The target is the GST C-terminal domain-containing protein from Amorphochlora amoebiformis.

Target sequence: MYRGPMDASLRADQLKSVKSYLDFLEHLLSDPKAPGADTPAADGPFCAGSKPSLGDLVAYPTFVFIDYMLPKKFGWKDVFETRPGLARWWDAMNHWEPASRVGDEVTEALISWDNDGRWERVGIEEQVKTSTNLQWSFD

Starting minibinder: QFSFFKYIFAKSRKYGIFVPEKEADISFKKSVKMLAKAFLGIDDDDDDDEEEEFEKFMKEKIKEFLNN

This is the structural model for those sequences.
Amino acid sequence: MYRGPMDASLRADQLKSVKSYLDFLEHLLSDPKAPGADTPAADGPFCAGSKPSLGDLVAYPTFVFIDYMLPKKFGWKDVFETRPGLARWWDAMNHWEPASRVGDEVTEALISWDNDGRWERVGIEEQVKTSTNLQWSFD
Amino acid sequence: QFSFFKYIFAKSRKYGIFVPEKEADISFKKSVKMLAKAFLGIDDDDDDDEEEEFEKFMKEKIKEFLNN
């Protein structure tokens, strides 16, 4: 969804998939009937409970991209405002030093690419500006 | 596109696939490389074998938990 060249409709559709991903994770973290809610995982802020797990390590870099790119390039509101399970998870991850160190490095790279005009060259900003018939942000 | 990410989160939550802190940096590097390939289209020939091994490792871990 951040690469180019890509059709505007395809890129917008991939952004819709991000909403589905956010809602799925929030469901897992917050719904007492969701898979894993009857395990120790429900007691902690991380994916599998009080200790970091493989699920956290896979998800966290994706959320660093989401937190930077979606509001700055696609006009999204704060994805955590309506998703308290993810908000708790995001806060916990950012206070865990191995994660926050990687998050800072990835954010620095995202900023550097923005300054170098990478996102402009892949056509994201022009597509959002000109393809007003497409939905680019989702709640 | 997010099927793998959803799957890993759900399985890790259900089966408690914990990662020792000393291995966290290496696992994050592999996760960032996988993300860069999937969402940025960045392809590094030197990294292809590592990423394939990481995916294989994760699938094997999940199979172990499903058989227990």

Every structure and binding outcome here is computed, and none is measured in an experiment.

Q: In the binder's first helix, Lys6 hydrogen-bonds to target Ser20 and lies against Tyr21 and Phe24, while Glu23, in its second helix, has no steady contact. What does Lys6Ser + Glu23Ala do?

A: The variant is predicted to bind more weakly and cannot be placed reliably, so the starting design remains the current lead. Serine may be too short to cover the aromatic rings as lysine does, though the changes are not tested separately.

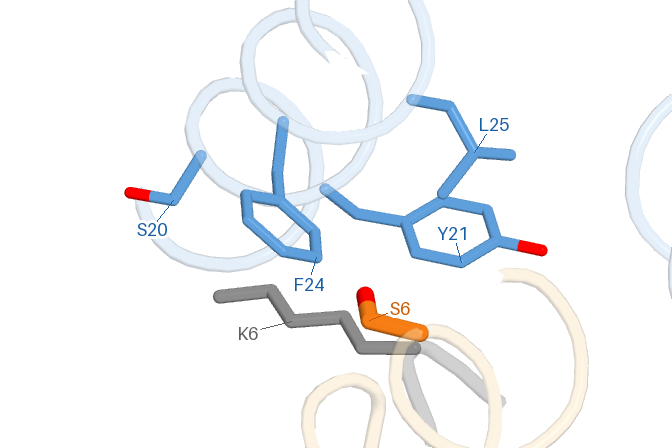
Lys6Ser near target Ser20, Tyr21 and Phe24, with the old side chain gray, the new one orange and target residues blue. The close-ups each come from a single predicted structure, whose polar contacts are dashed; some don't hold up in repeat predictions, and the text doesn't count them.

Q: Binder Ser12, in the first helix, touches target Leu54 and hydrogen-bonds to Ser53 and the Gly55 backbone. How does Ser12Lys fare?

A: Computed binding goes down sharply, and the pose becomes uncertain. A serine this close to the target's backbone probably leaves little room for a long, charged replacement.

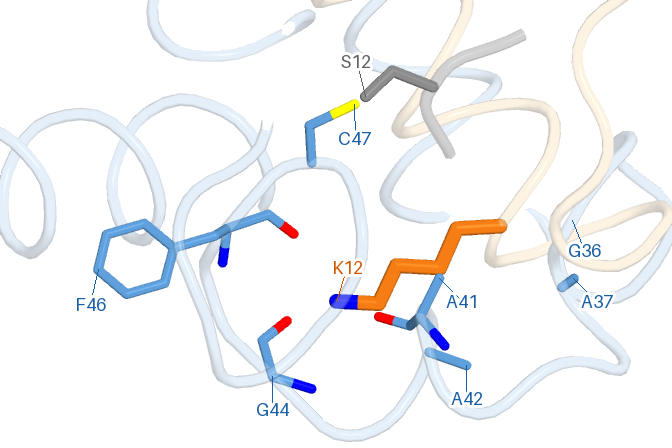
Ser12Lys laid onto the earlier design's pose, with target Ala41, Phe46 and Cys47.

Q: In the binder's second helix, Leu35 rests against target Pro61, Thr62 and Phe65, and Ala38 has no steady contact. What follows from Leu35Ser + Ala38Val?

A: The modelled interface improves, making this the current lead. Ser35 keeps those neighbors and adds a hydrogen bond to Thr62, while Val38 stays off the target. Binder Ala36 and Phe39 gain contact with target Phe65, although Phe39 loses its backbone bonds to Tyr2 and Arg3. A smaller residue at 35 may let the helix settle closer, but Val38 could also contribute.

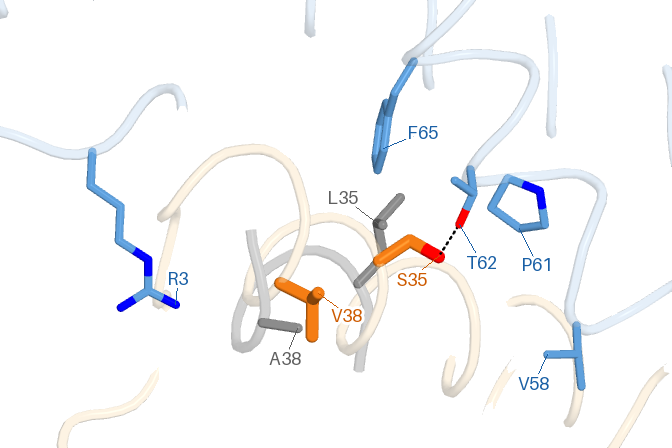
Leu35Ser + Ala38Val with target Pro61, Thr62 and Phe65.

Q: Binder Phe5, in the first helix, touches target Tyr21 and Val58. Phe28, in the second, sits in a pocket including target Leu57, Tyr60, Pro61, Trp96 and Val102. What about Phe5Leu + Phe28Arg?

A: It ranks far lower, with no dependable pose. Burying a charge in that nonpolar pocket is a likely cost, and losing the ring at 5 may add to it.

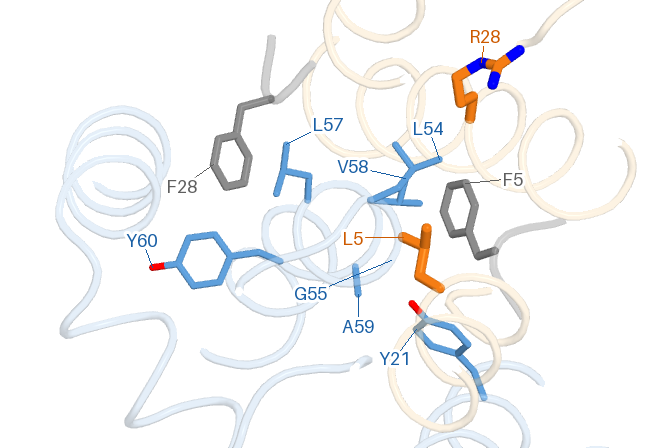
Phe5Leu + Phe28Arg laid onto the earlier design's pose, with target Tyr21, Leu57, Val58 and Tyr60.

Q: What happens when Ser12, the binder's hydrogen-bonding partner for target Ser53 and Gly55, undergoes the change Ser12Ile?

A: The variant is predicted to bind more weakly. Ile12 touches target Cys47, Leu54 and Gly55 but forms no hydrogen bond, and binder Ile8 and Ile17 lose hold of Leu54. As with lysine, bulk seems to be the trouble, here without any charge.

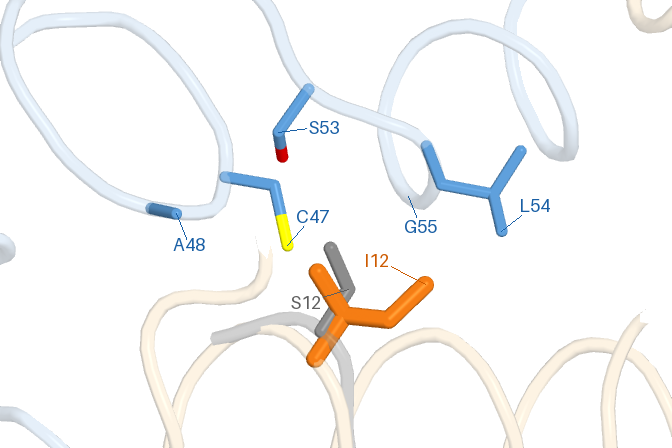
Ser12Ile beside target Cys47, Ser53, Leu54 and Gly55.

Q: Ile17, in the loop after the binder's first helix, lies against target Leu54 and bonds to it backbone to backbone. Ala36, in the second helix, touches target Phe65. How does Ile17Lys + Ala36Lys compare?

A: Computed binding goes down. Lys36 reaches target Trp113 as well as Phe65, but Lys17 only grazes Leu54 and loses the backbone bond. The loop may need a nonpolar side chain to stay seated, though either lysine could be responsible.

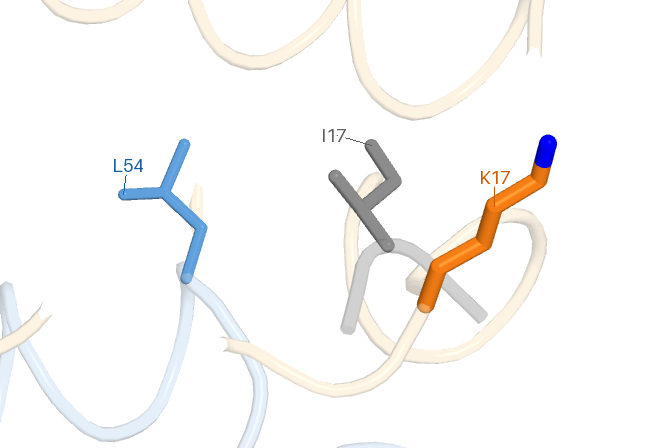
Ile17Lys next to target Leu54.

Q: Phe18, in that binder loop, touches target Ala48 and Lys51. Phe39, late in the second helix, meets target Met1, Tyr2, Phe65, Ile66 and Leu70. What does Phe18Tyr + Phe39His bring?

A: The modelled interface deteriorates. Tyr18 adds a hydrogen bond to the Ala48 backbone, and His39 bonds to Met1 and Tyr2 but leaves Leu70. These bonds may not repay the cost of stripping water from polar groups, though the contacts give no clear explanation.

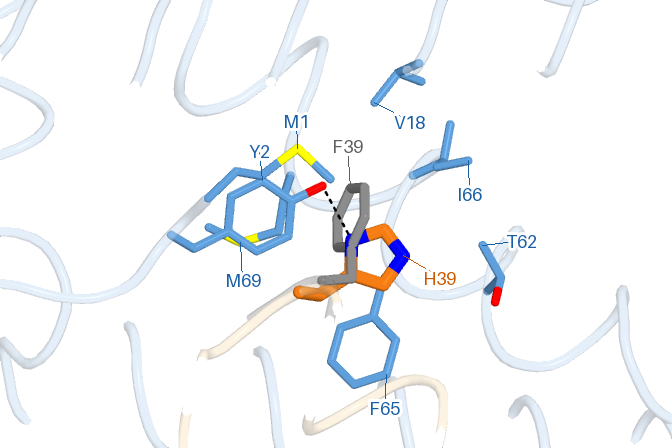
Phe39His among target Met1, Tyr2, Phe65 and Ile66.

Q: With binder Lys6 lying along target Ser20, Tyr21 and Phe24, and Phe28 in the pocket by target Trp96, where does Lys6Ile + Phe28Tyr rank?

A: Far lower, and its placement is unreliable. Isoleucine cannot bond to Ser20, and tyrosine brings a hydroxyl into a largely nonpolar pocket. Either could account for the drop.

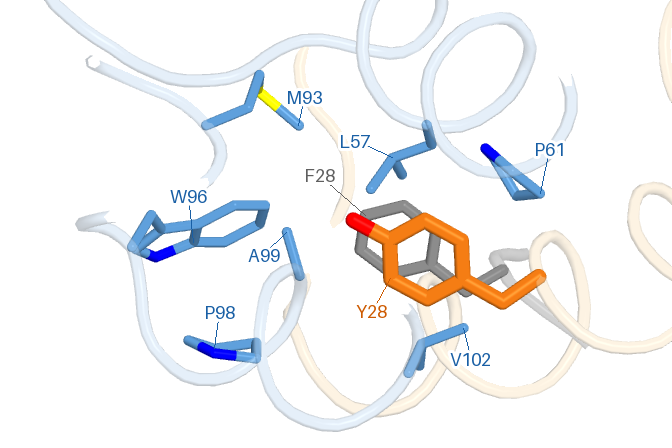
Phe28Tyr with target Leu57, Pro61, Trp96 and Val102.

Q: What does Lys6Pro do by itself at the binder's first-helix contact with target Ser20, Tyr21 and Phe24?

A: This variant is predicted to bind more weakly. Pro6 still touches both rings, but the Ser20 bond is gone, and binder Phe2 slips off target Ser17. Lysine's pairing of a long carbon chain with a polar tip probably suits this spot, and proline may also disturb the helix.

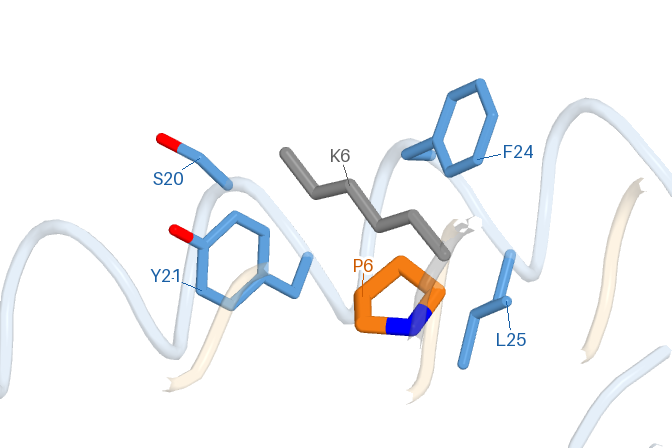
Lys6Pro beside target Ser20, Tyr21 and Phe24.

Q: Ser27, in the binder's second helix, only brushes target Leu57. What is the effect of Ser27Val?

A: Computed binding goes up, and the variant becomes the current lead. Val27 sits against both Leu54 and Leu57 of the target. A nonpolar side chain likely covers these leucines better than a small hydroxyl can.

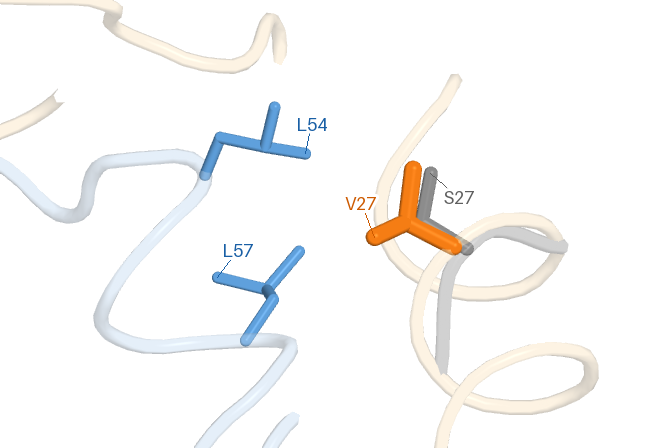
Ser27Val with target Leu54 and Leu57.

Q: Phe9, in the binder's first helix, nestles among target Leu25, Leu28, Leu29, Cys47, Gly55 and Ala59, while loop residue Ile17 holds target Leu54. How does Phe9Leu + Ile17Leu fare?

A: It ranks about level, so the current lead stays. Leu9 trades Leu28 and Leu29 for Tyr21 and Phe24, and Leu17 keeps both the packing and the backbone bond. Each site appears to accept another sizeable hydrophobic residue.

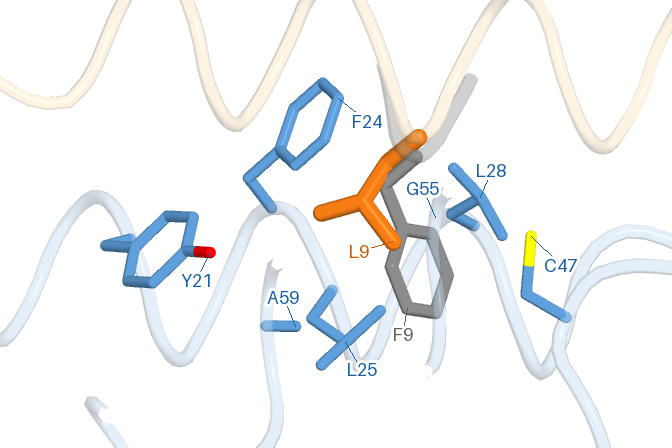
Phe9Leu among target Tyr21, Phe24, Leu25 and Cys47.

Q: Asp25, in the binder's second helix, forms a salt bridge with target Arg101. What does Asp25Asn do?

A: Computed binding is essentially unchanged, and the variant is set aside. Asn25 loses the bridge and merely skims target Val102. The charge pair probably contributes little, as is common where water competes for both partners.

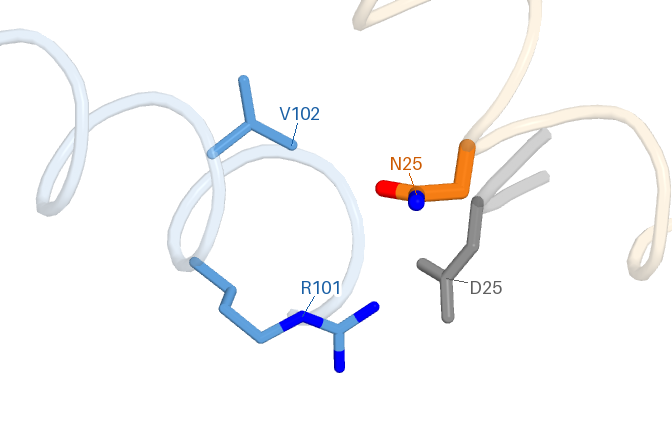
Asp25Asn near target Arg101 and Val102.

Q: In the current lead's first helix, Lys6 bonds to target Ser20 and Ser12 to the target's Gly55 backbone. What comes of Lys6Phe + Ser12Tyr?

A: The modelled interface deteriorates badly. Phe6 touches target Tyr21, Leu25 and Phe63, Tyr12 makes only glancing contact, and both hydrogen bonds vanish. Binder Phe5 and Ile8 also lose contacts, suggesting that the new rings displace the helix.

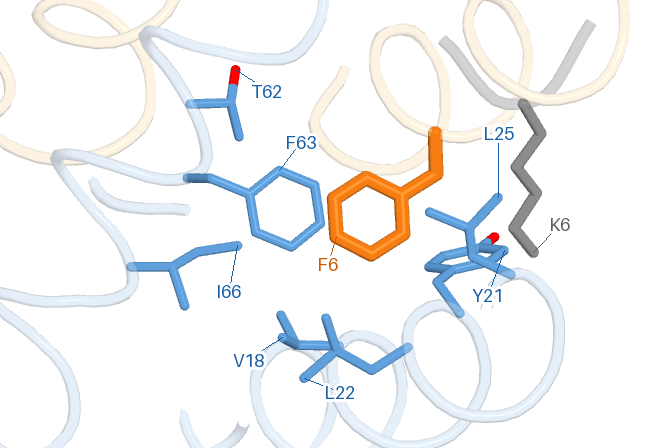
Lys6Phe among target Tyr21, Leu25 and Phe63.

Q: Binder Ser12 bonds to target Gly55, and Val27 covers target Leu54 and Leu57. How does Ser12Glu + Val27Ala compare?

A: The variant ranks lower. Glu12 touches Leu54 and Gly55 without the hydrogen bond, Ala27 keeps only Leu57, and binder Phe18 leaves target Ala48 and Lys51. Crowding at 12 and thinner packing at 27 both fit earlier results, so their shares are unknown.

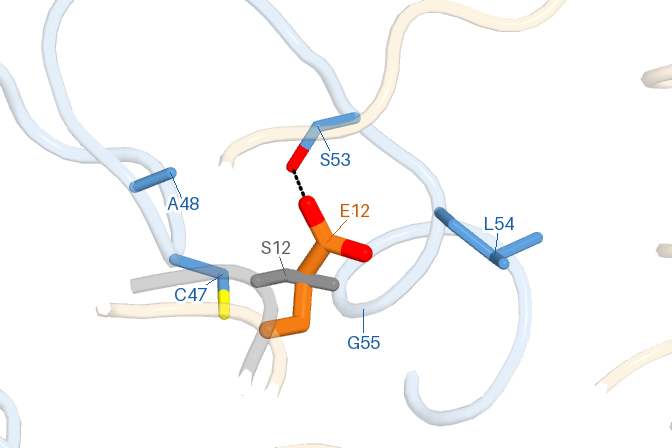
Ser12Glu with target Cys47, Ser53, Leu54 and Gly55.

Q: Glu21, at the start of the binder's second helix, touches target Pro98. What happens with Glu21Val?

A: It ranks about the same and is not carried forward. Val21 makes only faint contact with target Trp96 and Pro98, so this position seems too peripheral for a nonpolar group to add much.

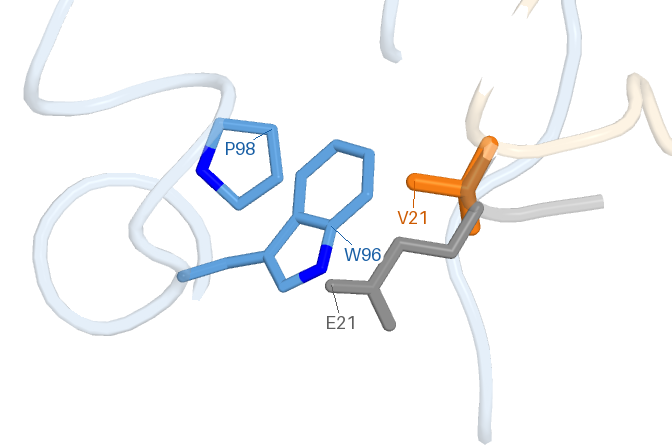
Glu21Val near target Trp96 and Pro98.

Q: In the binder's second helix, Val27 meets target Leu54 and Leu57, and Phe39 spreads over a patch including target Val18, Phe65, Ile66 and Leu70. What does Val27Tyr + Phe39Asn do?

A: Computed binding holds roughly steady, leaving the current lead in place. Tyr27 keeps both leucines, while Asn39 only grazes target Val18 and Thr62. Either the ring at 39 matters less than its contacts suggest, or Tyr27 offsets its loss.

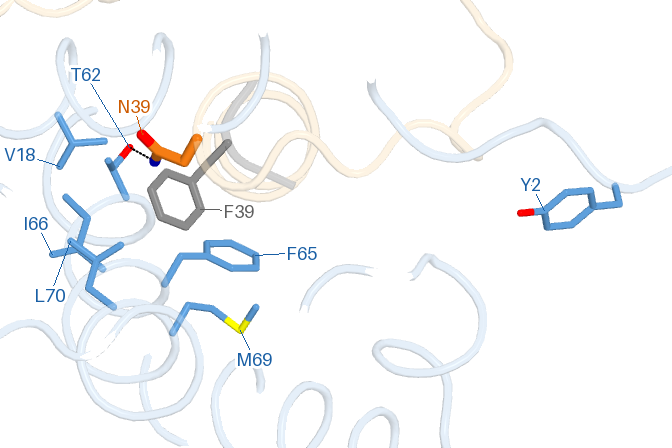
Phe39Asn with target Val18, Thr62, Phe65 and Ile66.

Q: Gln1, at the binder's tip, hydrogen-bonds to target Ser17. Loop residue Val19 touches target Ser53, Leu54 and Leu57 and bonds to the Pro52 backbone. What about Gln1Phe + Val19Phe?

A: The variant is predicted to bind more weakly. Phe1 finds no steady partner, and Phe19 keeps the leucines but loses Ser53 and the Pro52 bond. The ring may be too large for the loop to lie close, though losing Gln1 could also matter.

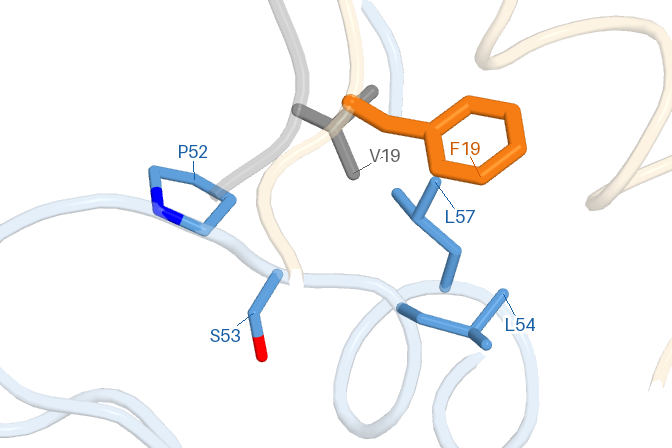
Val19Phe with target Pro52, Ser53, Leu54 and Leu57.

Q: Binder Ile17 holds target Leu54 from the loop, and Val32, in the second helix, touches target Pro61 and Val106. How does Ile17Val + Val32Thr fare?

A: Computed binding goes up, and this becomes the current lead. Val17 preserves the packing and backbone bond, while Thr32 touches its neighbors only lightly. Binder Ala10 gains target Phe24, and Ser12 bonds to target Ser53. A subtle reseating is possible, but the contacts neither explain the gain nor single out one change.

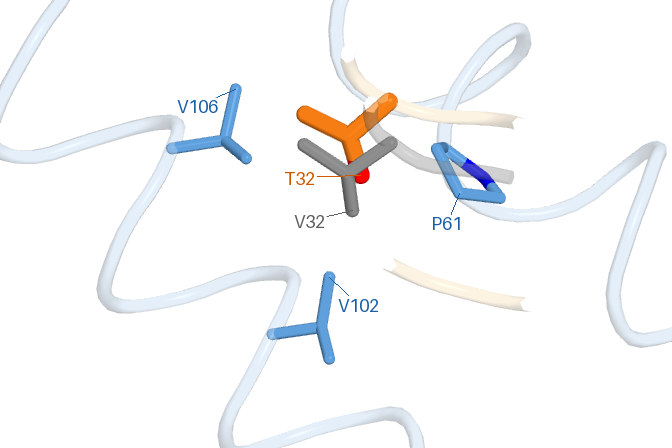
Val32Thr near target Pro61, Val102 and Val106.

Q: In the binder's first helix, Ile8 lies against target Leu54 and Val58, and Phe9 occupies the pocket by target Leu25, Leu28 and Leu29. What does Ile8Val + Phe9Val do?

A: The modelled interface deteriorates. Val8 keeps its partners, while Val9 picks up target Phe24 but loses Leu29 and Ala59. Valine may underfill a pocket that accepted leucine, and two more beta-branched residues could also weaken the helix.

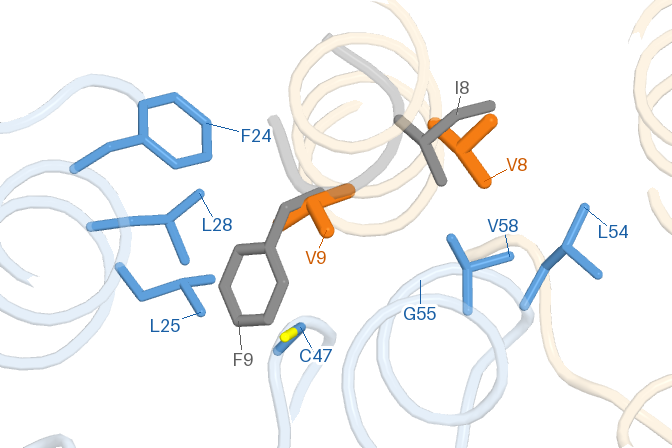
Ile8Val + Phe9Val with target Leu25, Leu28, Leu54 and Val58.

The best design overall carries Ile17Val + Ser27Val + Val32Thr + Leu35Ser + Ala38Val. It ranks far higher than the start, and its interface is predicted with confidence.

Final sequence: QFSFFKYIFAKSRKYGVFVPEKEADIVFKKSTKMSAKVFLGIDDDDDDDEEEEFEKFMKEKIKEFLNN

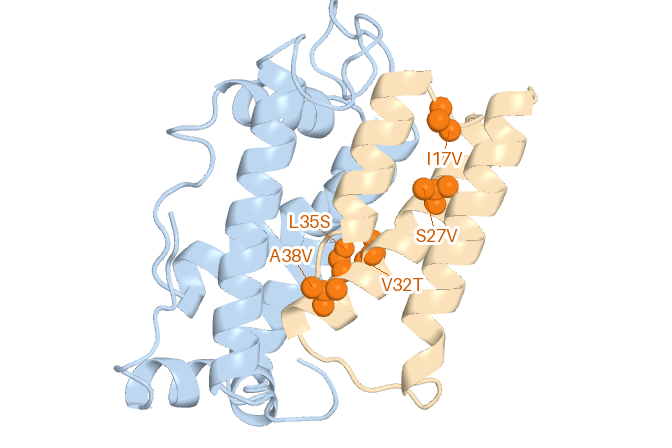
The whole final complex, with the target pale blue, the binder pale orange and the side chains that differ from the start as orange spheres.

For this target, the predictions favor hydrophobic anchors supported by a few well-placed polar residues. Binder position 9 suits phenylalanine or leucine in the pocket by target Leu25 and Cys47. Phenylalanine looks safest at 28, between target Tyr60 and Trp96, although its replacements were always paired with other changes. Target Leu54, Leu57 and Val58 are best covered by nonpolar side chains, such as binder Phe5, Ile8, Val17, Val19 and Val27.

Among the polar positions, the predictions favor lysine at 6, reaching target Ser20 past the aromatic rings, and a small serine at 12 against target Gly55. Serine at 35 fits beside target Thr62, though its benefit is not isolated. Binder positions 21 and 25 appear more forgiving.

The things to avoid are bulk at 12, loss of the lysine at 6 and, less certainly, charged or hydroxyl-bearing residues at 28, a charge at 17, a large ring at 19 and a small residue at 9.